# Interface changes in a minibinder against UPF0149 protein XCC3260

The target is UPF0149 protein XCC3260.

Target sequence: MDLPDVAAVQHESRQLDLASSAAELHGGLCGWLSGGGADSADWLARILADTAQVAPAQGGALDQMRQATVAQLEDRDFAFELLLTEDGAPLPARTDALFDWCRAFLGGFGLAAQQRPALSEEGEEALQDLARLAQASSDDFDTAEEDDTALAEIEEFVRVAVLLLHGDCVMGPRFRQRLN

Starting binder sequence: SLFRIFKLLNSYFKNNPGDISIDGAQKLFERLLVLFIIRLERAGDEEKEELEEMYEEFEESFEEFIEELKELKEQ

Computed backbone of the complex, before any changes:
Amino acid sequence: MDLPDVAAVQHESRQLDLASSAAELHGGLCGWLSGGGADSADWLARILADTAQVAPAQGGALDQMRQATVAQLEDRDFAFELLLTEDGAPLPARTDALFDWCRAFLGGFGLAAQQRPALSEEGEEALQDLARLAQASSDDFDTAEEDDTALAEIEEFVRVAVLLLHGDCVMGPRFRQRLN
Amino acid sequence: SLFRIFKLLNSYFKNNPGDISIDGAQKLFERLLVLFIIRLERAGDEEKEELEEMYEEFEESFEEFIEELKELKEQ
Repeated sequence: MDLPDVAAVQHESRQLDLASSAAELHGGLCGWLSGGGADSADWLARILADTAQVAPAQGGALDQMRQATVAQLEDRDFAFELLLTEDGAPLPARTDALFDWCRAFLGGFGLAAQQRPALSEEGEEALQDLARLAQASSDDFDTAEEDDTALAEIEEFVRVAVLLLHGDCVMGPRFRQRLN
Repeated sequence: SLFRIFKLLNSYFKNNPGDISIDGAQKLFERLLVLFIIRLERAGDEEKEELEEMYEEFEESFEEFIEELKELKEQ
């Protein structure tokens, strides 16, 4: 199942008067789900920590993003993708979107993982690395050519880190329960 | 770094053996290979040697993991 267009997500965010970018909304959703948060209609209120937040319209872009994200995180062919920027965005914008994504992810993950999950050693390290990315800025990059390669590696690191954390908190415990 | 990504993949595979297909694991490794090739094309001579050694270690570890998965799924 494919993610909705960034523009569609950003449009619905404006309709709801949210300050969040598509990257921040997707990052927060992924953090919530990876930390064991429920796949429910109130996910937006949960990641914004705002009980008055209206749920996304059924069948709208935010609802499609939720459904696609759940399917992608559980996909055994590992189709999980980050929702970041529109195609052709300049490198500084893509880089900042990735860091904003990481920041929102940590927020959602922390809200969902109120009880400390038993993370693997690498999962703990992955969280620390995501925290460093969340504090970063595109201003920290020196040259554009090296930045494209570095960004691709960072994107893949984030993608795999999220799969690991989701595995630690959700898929691993689910699998162990089924062996009984 | 590329080594860090491989370390995470290896941990993911160890922690989730019942959920991973052999094809899925190969697809994850192939994505890492693409990043390695891109990095290698831009590397200087000393960095190239380090990257090639790192890749050989990854490939050996991945082949061992695939054999473990095959053994588990045959049971």

All structures and shifts in binding described here come from computational modelling, and none is measured.

## The first helix and the adjoining loop

Step 1 makes S11A in the binder's first helix, where Ser11 hydrogen-bonds to target Glu122. Predicted affinity rises, and the change is kept. Ala11 still touches Glu122 and also meets target Leu164, suggesting that a small nonpolar group suits this spot better than a hydroxyl.

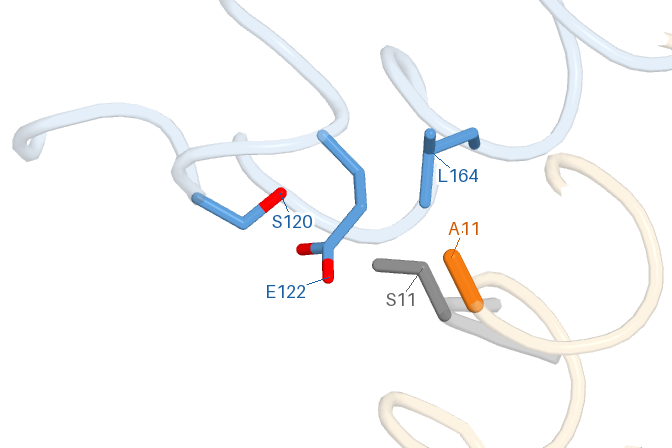
S11A is shown with the old side chain in gray, the new one in orange, and target Ser120, Glu122 and Leu164 in blue. Dashes in these pictures mark polar contacts in a single prediction; only those that persist from model to model count as bonds in the text.

Step 2 introduces N16Y in the loop, where Asn16 only grazes target Gly167, Met171 and Gly172. The change is predicted to be beneficial and is carried forward. Tyr16 lies against both glycines and hydrogen-bonds to the Gly167 backbone and to the backbone and side chain of target Asp168. Its length probably spans a gap that asparagine cannot.

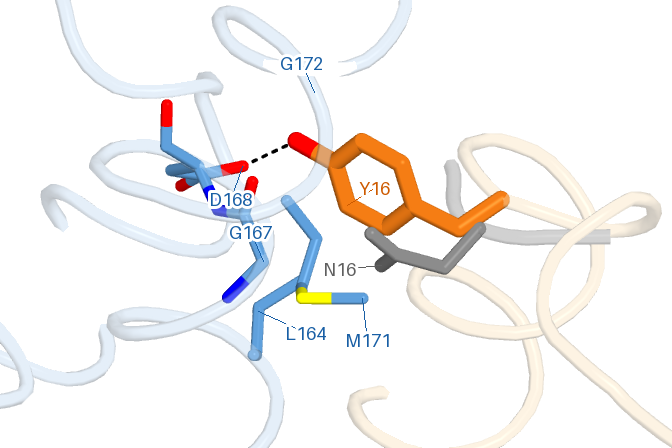
N16Y is shown with target Leu164, Gly167, Asp168, Met171 and Gly172.

Step 3, Y16F, removes the hydroxyl from that hydrogen-bonding tyrosine. Predicted affinity falls sharply, so Tyr16 stays. Phenylalanine still rests on target Gly167, Asp168 and Gly172 but forms no hydrogen bonds, implying that the ring alone is not enough.

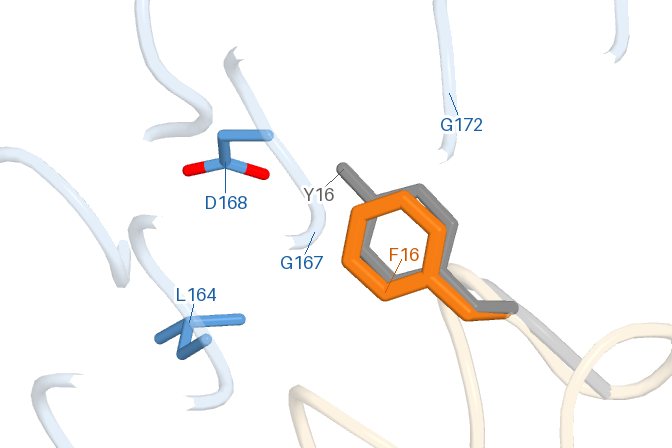
Y16F appears beside target Leu164, Gly167, Asp168 and Gly172.

Step 4 tests K7E/S21F. Binder Lys7 forms a salt bridge with target Glu125, and Ser21 hydrogen-bonds to the backbone of target Arg76. The pair is predicted to be deleterious and is dropped. Glu7 has no stable partner, while Phe21 lies against Arg76 without the hydrogen bond. Either loss could be responsible.

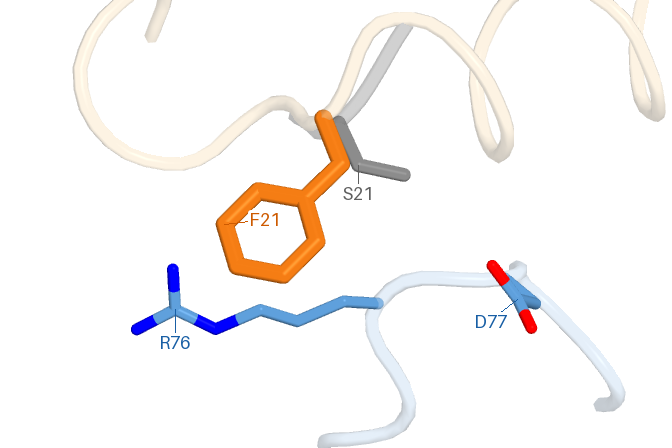
S21F is shown with target Arg76 and Asp77.

Step 5 makes S1K/L2I at the binder's N-terminus, where Ser1 brushes target Glu153 and Leu2 rests against it. Predicted affinity falls steeply, and neither change is kept. Both new residues make only marginal contact with Glu153, and binder Ile5 loses it, but such modest shifts hardly explain so large an effect.

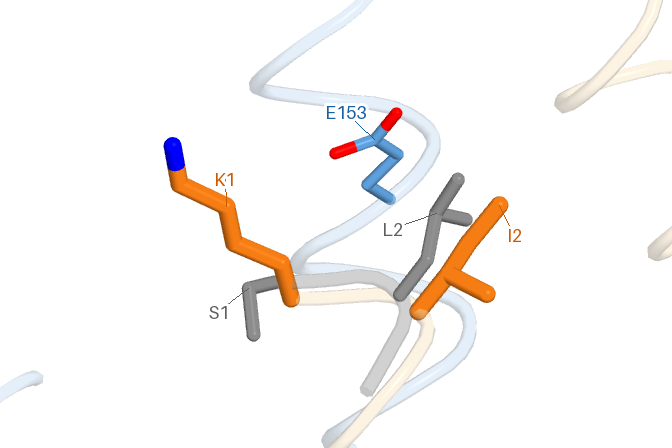
S1K/L2I appears beside target Glu153.

Step 6 introduces I5T in the first helix, where Ile5 touches target Glu153, Glu156 and Phe157. Predicted affinity rises, and the change joins the best design so far. Thr5 contacts target Phe157 and Val160, while binder Leu8 trades Val160 for target Glu122 and Leu164. A smaller, more polar residue may settle more easily beside the acidic side chains.

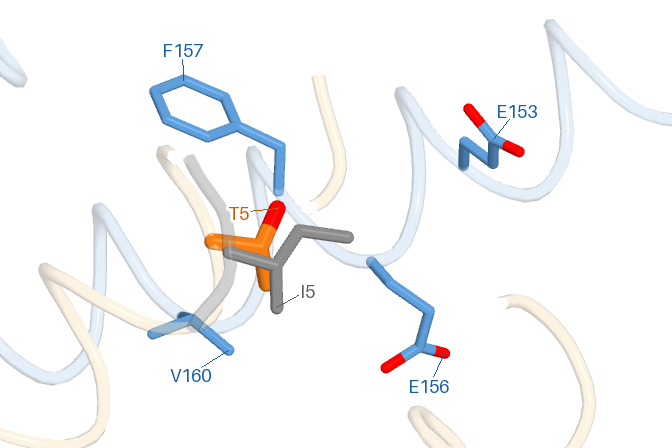
I5T is shown with target Glu153, Glu156, Phe157 and Val160.

Step 7 tests A11Q/I20L. Binder Ala11 touches target Glu122, and Ile20 lies against target Arg76 and Phe78. The pair is predicted to be strongly deleterious and is discarded. Both new residues keep those partners, but binder Leu8 loses target Leu164 and binder Gly18 loses its backbone hydrogen bond to Arg76. Added bulk or altered branching may displace these neighbours.

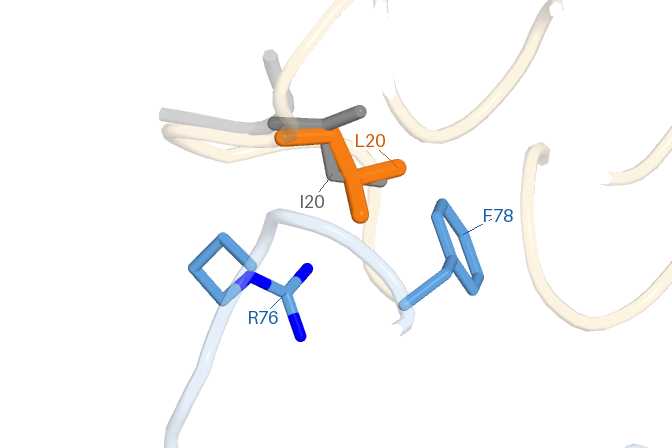
I20L appears beside target Arg76 and Phe78.

Step 8 makes T5K/L9A. Binder Thr5 and Leu9 both touch target Val160, and Thr5 also meets target Phe157. A large fall in predicted affinity follows, and the pair is rejected. The model cannot place this binder reliably, so its contacts are unknown. Putting a charge against a hydrophobic patch while trimming a leucine is plausibly costly.

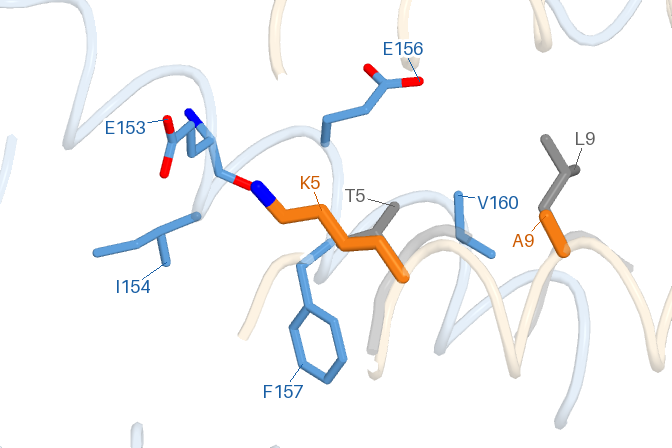
T5K/L9A is shown with target Glu153, Ile154, Glu156, Phe157 and Val160.

## The loop region near target Arg76 and Phe175

Step 9 introduces D19F, replacing a binder aspartate that forms a salt bridge with target Arg76. The change is predicted to be neutral and is not retained. Phe19 reaches target Met171, Gly172 and Phe175, but the salt bridge disappears and binder Tyr12 and Phe13 lose target Phe78. Gains and losses appear to cancel.

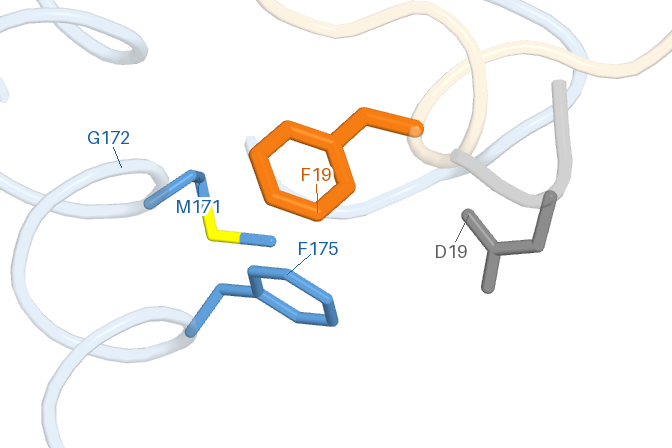
D19F is shown with target Met171, Gly172 and Phe175, with the old binder superimposed on the new pose.

Step 10 makes G18P, where the binder's Gly18 backbone hydrogen-bonds to target Arg76. Predicted affinity falls markedly, and the change is dropped. Pro18 touches target Phe175, but the hydrogen bond is lost, as is binder Asp19's salt bridge to Arg76. Proline is rigid and lacks an amide hydrogen, which may disrupt the loop's fit.

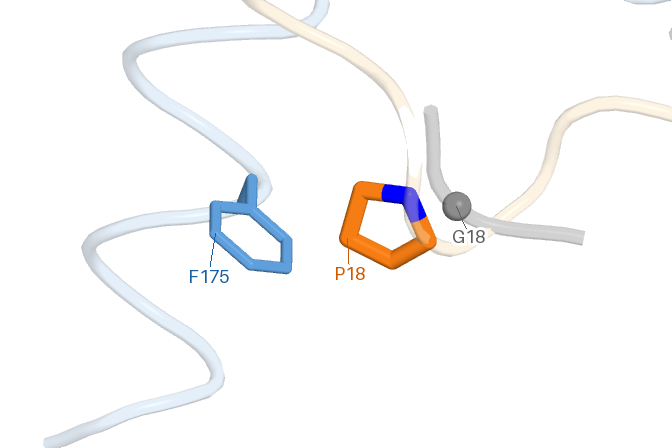
G18P appears beside target Phe175.

Step 11 tests N15I at the end of the first helix, where Asn15 just reaches target Ser120. The change is predicted to be highly deleterious and is set aside. Ile15 contacts target Leu164 and Gly167, while binder Tyr16 loses its packing against Gly167 and its hydrogen bonds to target Asp168. The isoleucine seems to crowd a more valuable neighbour.

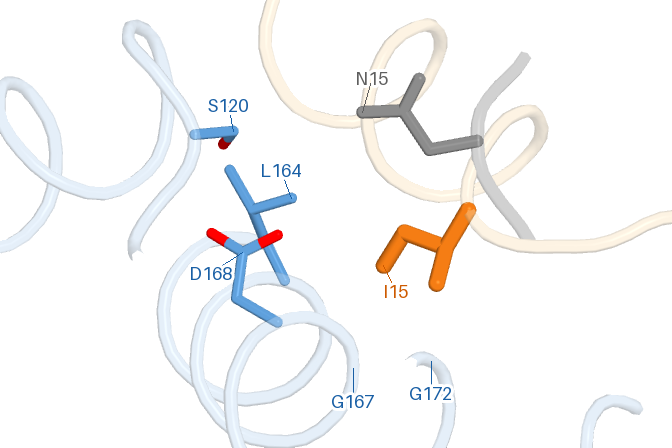
N15I is shown with target Ser120, Leu164, Gly167, Asp168 and Gly172.

## The second helix and the surface around target Phe78

Step 12 makes L28E/R42K in the binder's second helix, where Leu28 touches target Phe78 and Arg42 touches target Glu146. Predicted affinity rises, and both changes are kept. Glu28 retains Phe78 and forms a salt bridge with target Arg159, despite lying near target Glu156. Lys42 pairs with target Asp147 and hydrogen-bonds to target Thr149. Better charge pairing is a likely cause, though neither change is tested alone.

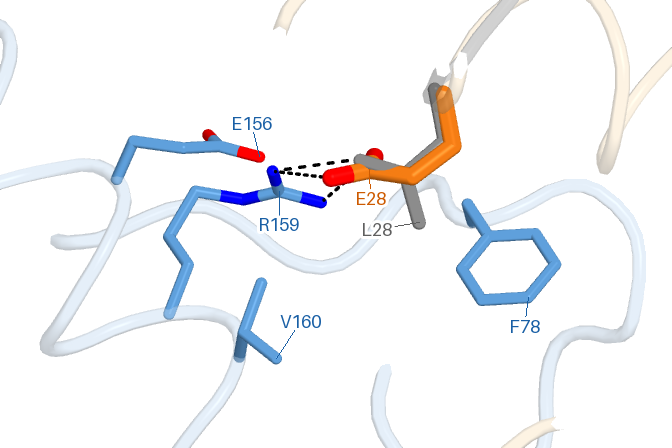
L28E is shown with target Phe78, Glu156, Arg159 and Val160.

Step 13 introduces L2A/I20Y. Binder Leu2 rests on target Glu153, and Ile20 on target Arg76 and Phe78. Predicted affinity falls far below that of the best design so far, which stands. Ala2 has no lasting contact, while Tyr20 keeps both partners and hydrogen-bonds to Arg76 as binder Gly18 loses its own bond there. Lost N-terminal packing or a crowded loop could be responsible.

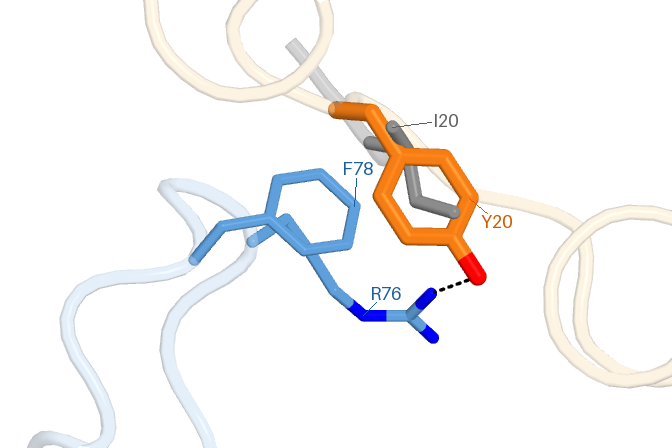
I20Y appears beside target Arg76 and Phe78.

Step 14 tests Y12F/R39E. Binder Tyr12 hydrogen-bonds to target Arg76 and sits against target Phe78, Leu163 and Leu164, while Arg39 forms a salt bridge with target Glu153. The combination is predicted to be deleterious and is dropped. Phe12 keeps the packing without the hydrogen bond, and Glu39 puts a like charge beside Glu153. Both could contribute.

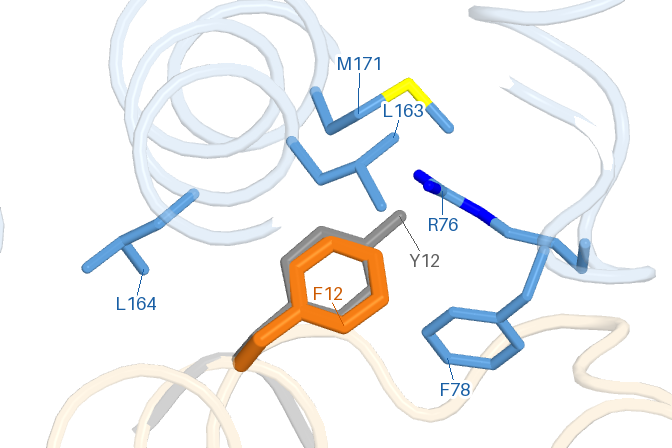
Y12F is shown with target Arg76, Phe78, Leu163, Leu164 and Met171.

Step 15 makes Y12F alone, at the same tyrosine bonded to target Arg76. Predicted affinity falls, so Tyr12 stays. The ring keeps its hydrophobic partners, but the bond to Arg76 goes, along with those from the backbones of binder Tyr16 and Gly18. The hydroxyl may hold Arg76 where the loop can engage it.

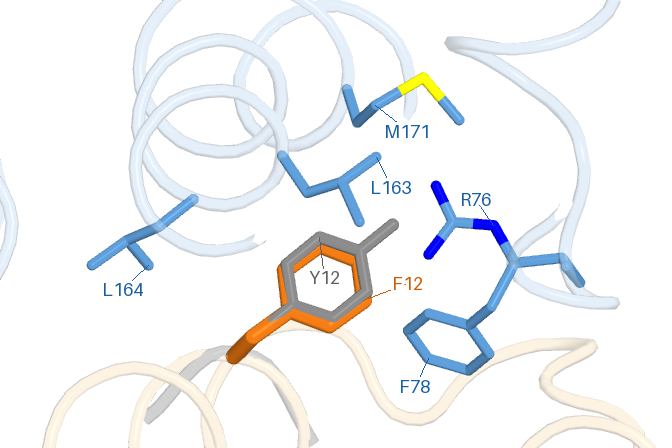
Y12F on its own appears with target Arg76, Phe78, Leu163, Leu164 and Met171.

## The rim at target Thr149 and Phe175

Step 16 introduces I38T in the second helix, where Ile38 touches target Thr149. Predicted affinity is essentially unchanged, and Ile38 is retained. The similarly branched threonine makes the same contact, suggesting that a fully hydrophobic residue is unnecessary here.

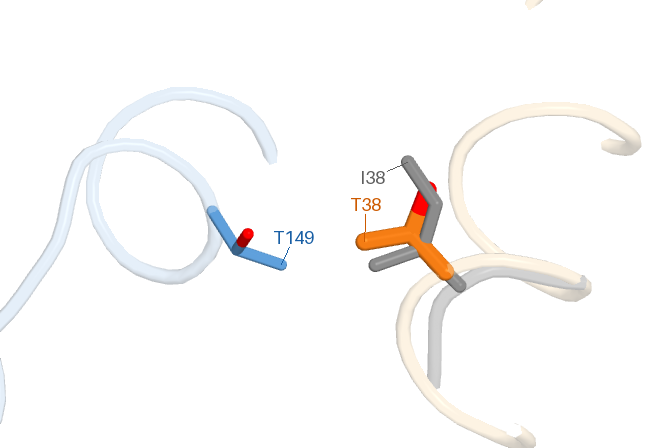
I38T is shown with target Thr149.

Step 17 tests G18Q/Y55F. Binder Gly18 hydrogen-bonds through its backbone to target Arg76, while Tyr55, in the third helix, has no consistent target contact. The pair is predicted to be beneficial and is adopted. Gln18 preserves the backbone bond and adds contact with target Phe175, whereas Phe55 stays off the interface. The added contact may help, but an indirect effect of Phe55 cannot be excluded.

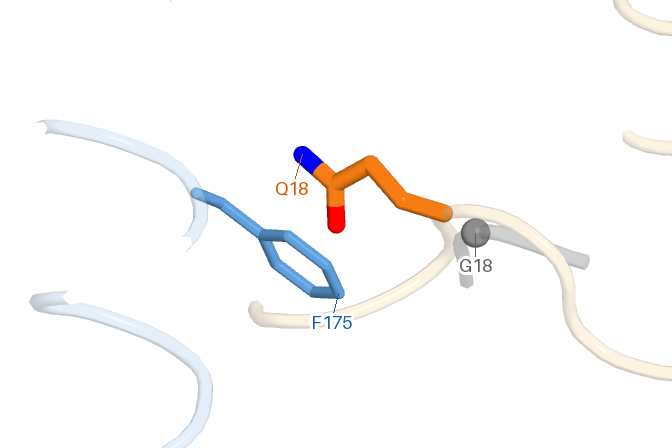
G18Q appears beside target Phe175.

Step 18 makes I38S, shortening the binder residue that rests on target Thr149. The change is predicted to be neutral and is not kept. Ser38 scarcely reaches Thr149, so this contact probably contributes little.

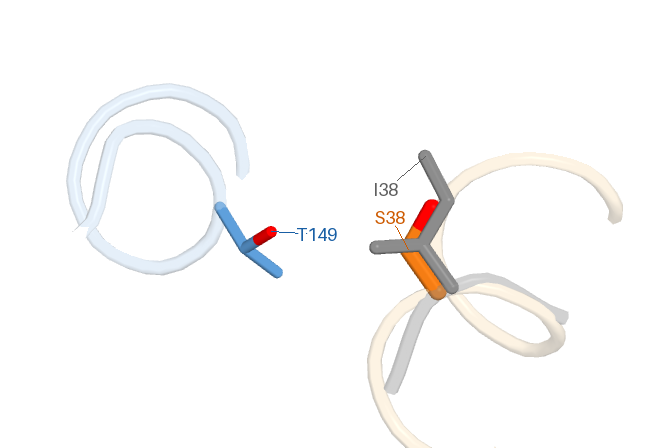
I38S is shown with target Thr149.

## The interface as a whole

The best design overall carries I5T/S11A/N16Y/G18Q/L28E/R42K/Y55F. Its predicted affinity is far above that of the starting binder, and its interface is modelled with confidence.

Final binder sequence: SLFRTFKLLNAYFKNYPQDISIDGAQKEFERLLVLFIIRLEKAGDEEKEELEEMFEEFEESFEEFIEELKELKEQ

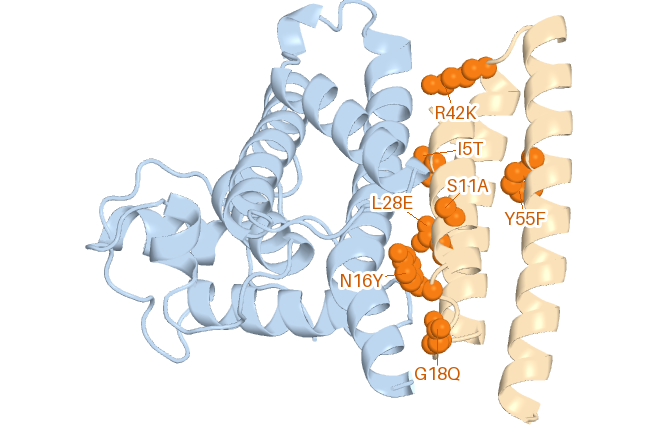
The final complex is shown with the target in pale blue, the binder in pale orange, and side chains that differ from the start as orange spheres.

The predictions favor a first helix that covers the target's hydrophobic Phe157, Val160 and Leu164, with leucines at binder positions 8 and 9 and small residues, threonine and alanine, at 5 and 11. Binder positions 12 and 16 call for tyrosine, whose ring packs while its hydroxyl reaches target Arg76 or Asp168, respectively.

The favored loop offers backbone hydrogen bonds to target Arg76, with binder Ile20 against target Phe78 and binder Gln18 against target Phe175. In the second helix, binder Glu28, Arg31 and Arg39 complement target Arg159, Glu156 and Glu153, respectively. The individual contributions of these loop and helix residues are not isolated. Binder position 38 tolerates smaller polar residues.

The predictions argue against removing either of those tyrosine hydroxyls, or placing proline at binder position 18 or isoleucine at 15. Paired changes suggest, less firmly, keeping binder Leu2 and avoiding lysine at position 5 and acidic residues at 7 and 39. New hydrophobic contacts appear to offer little when they come at the cost of the polar bonds around target Arg76 and Asp168.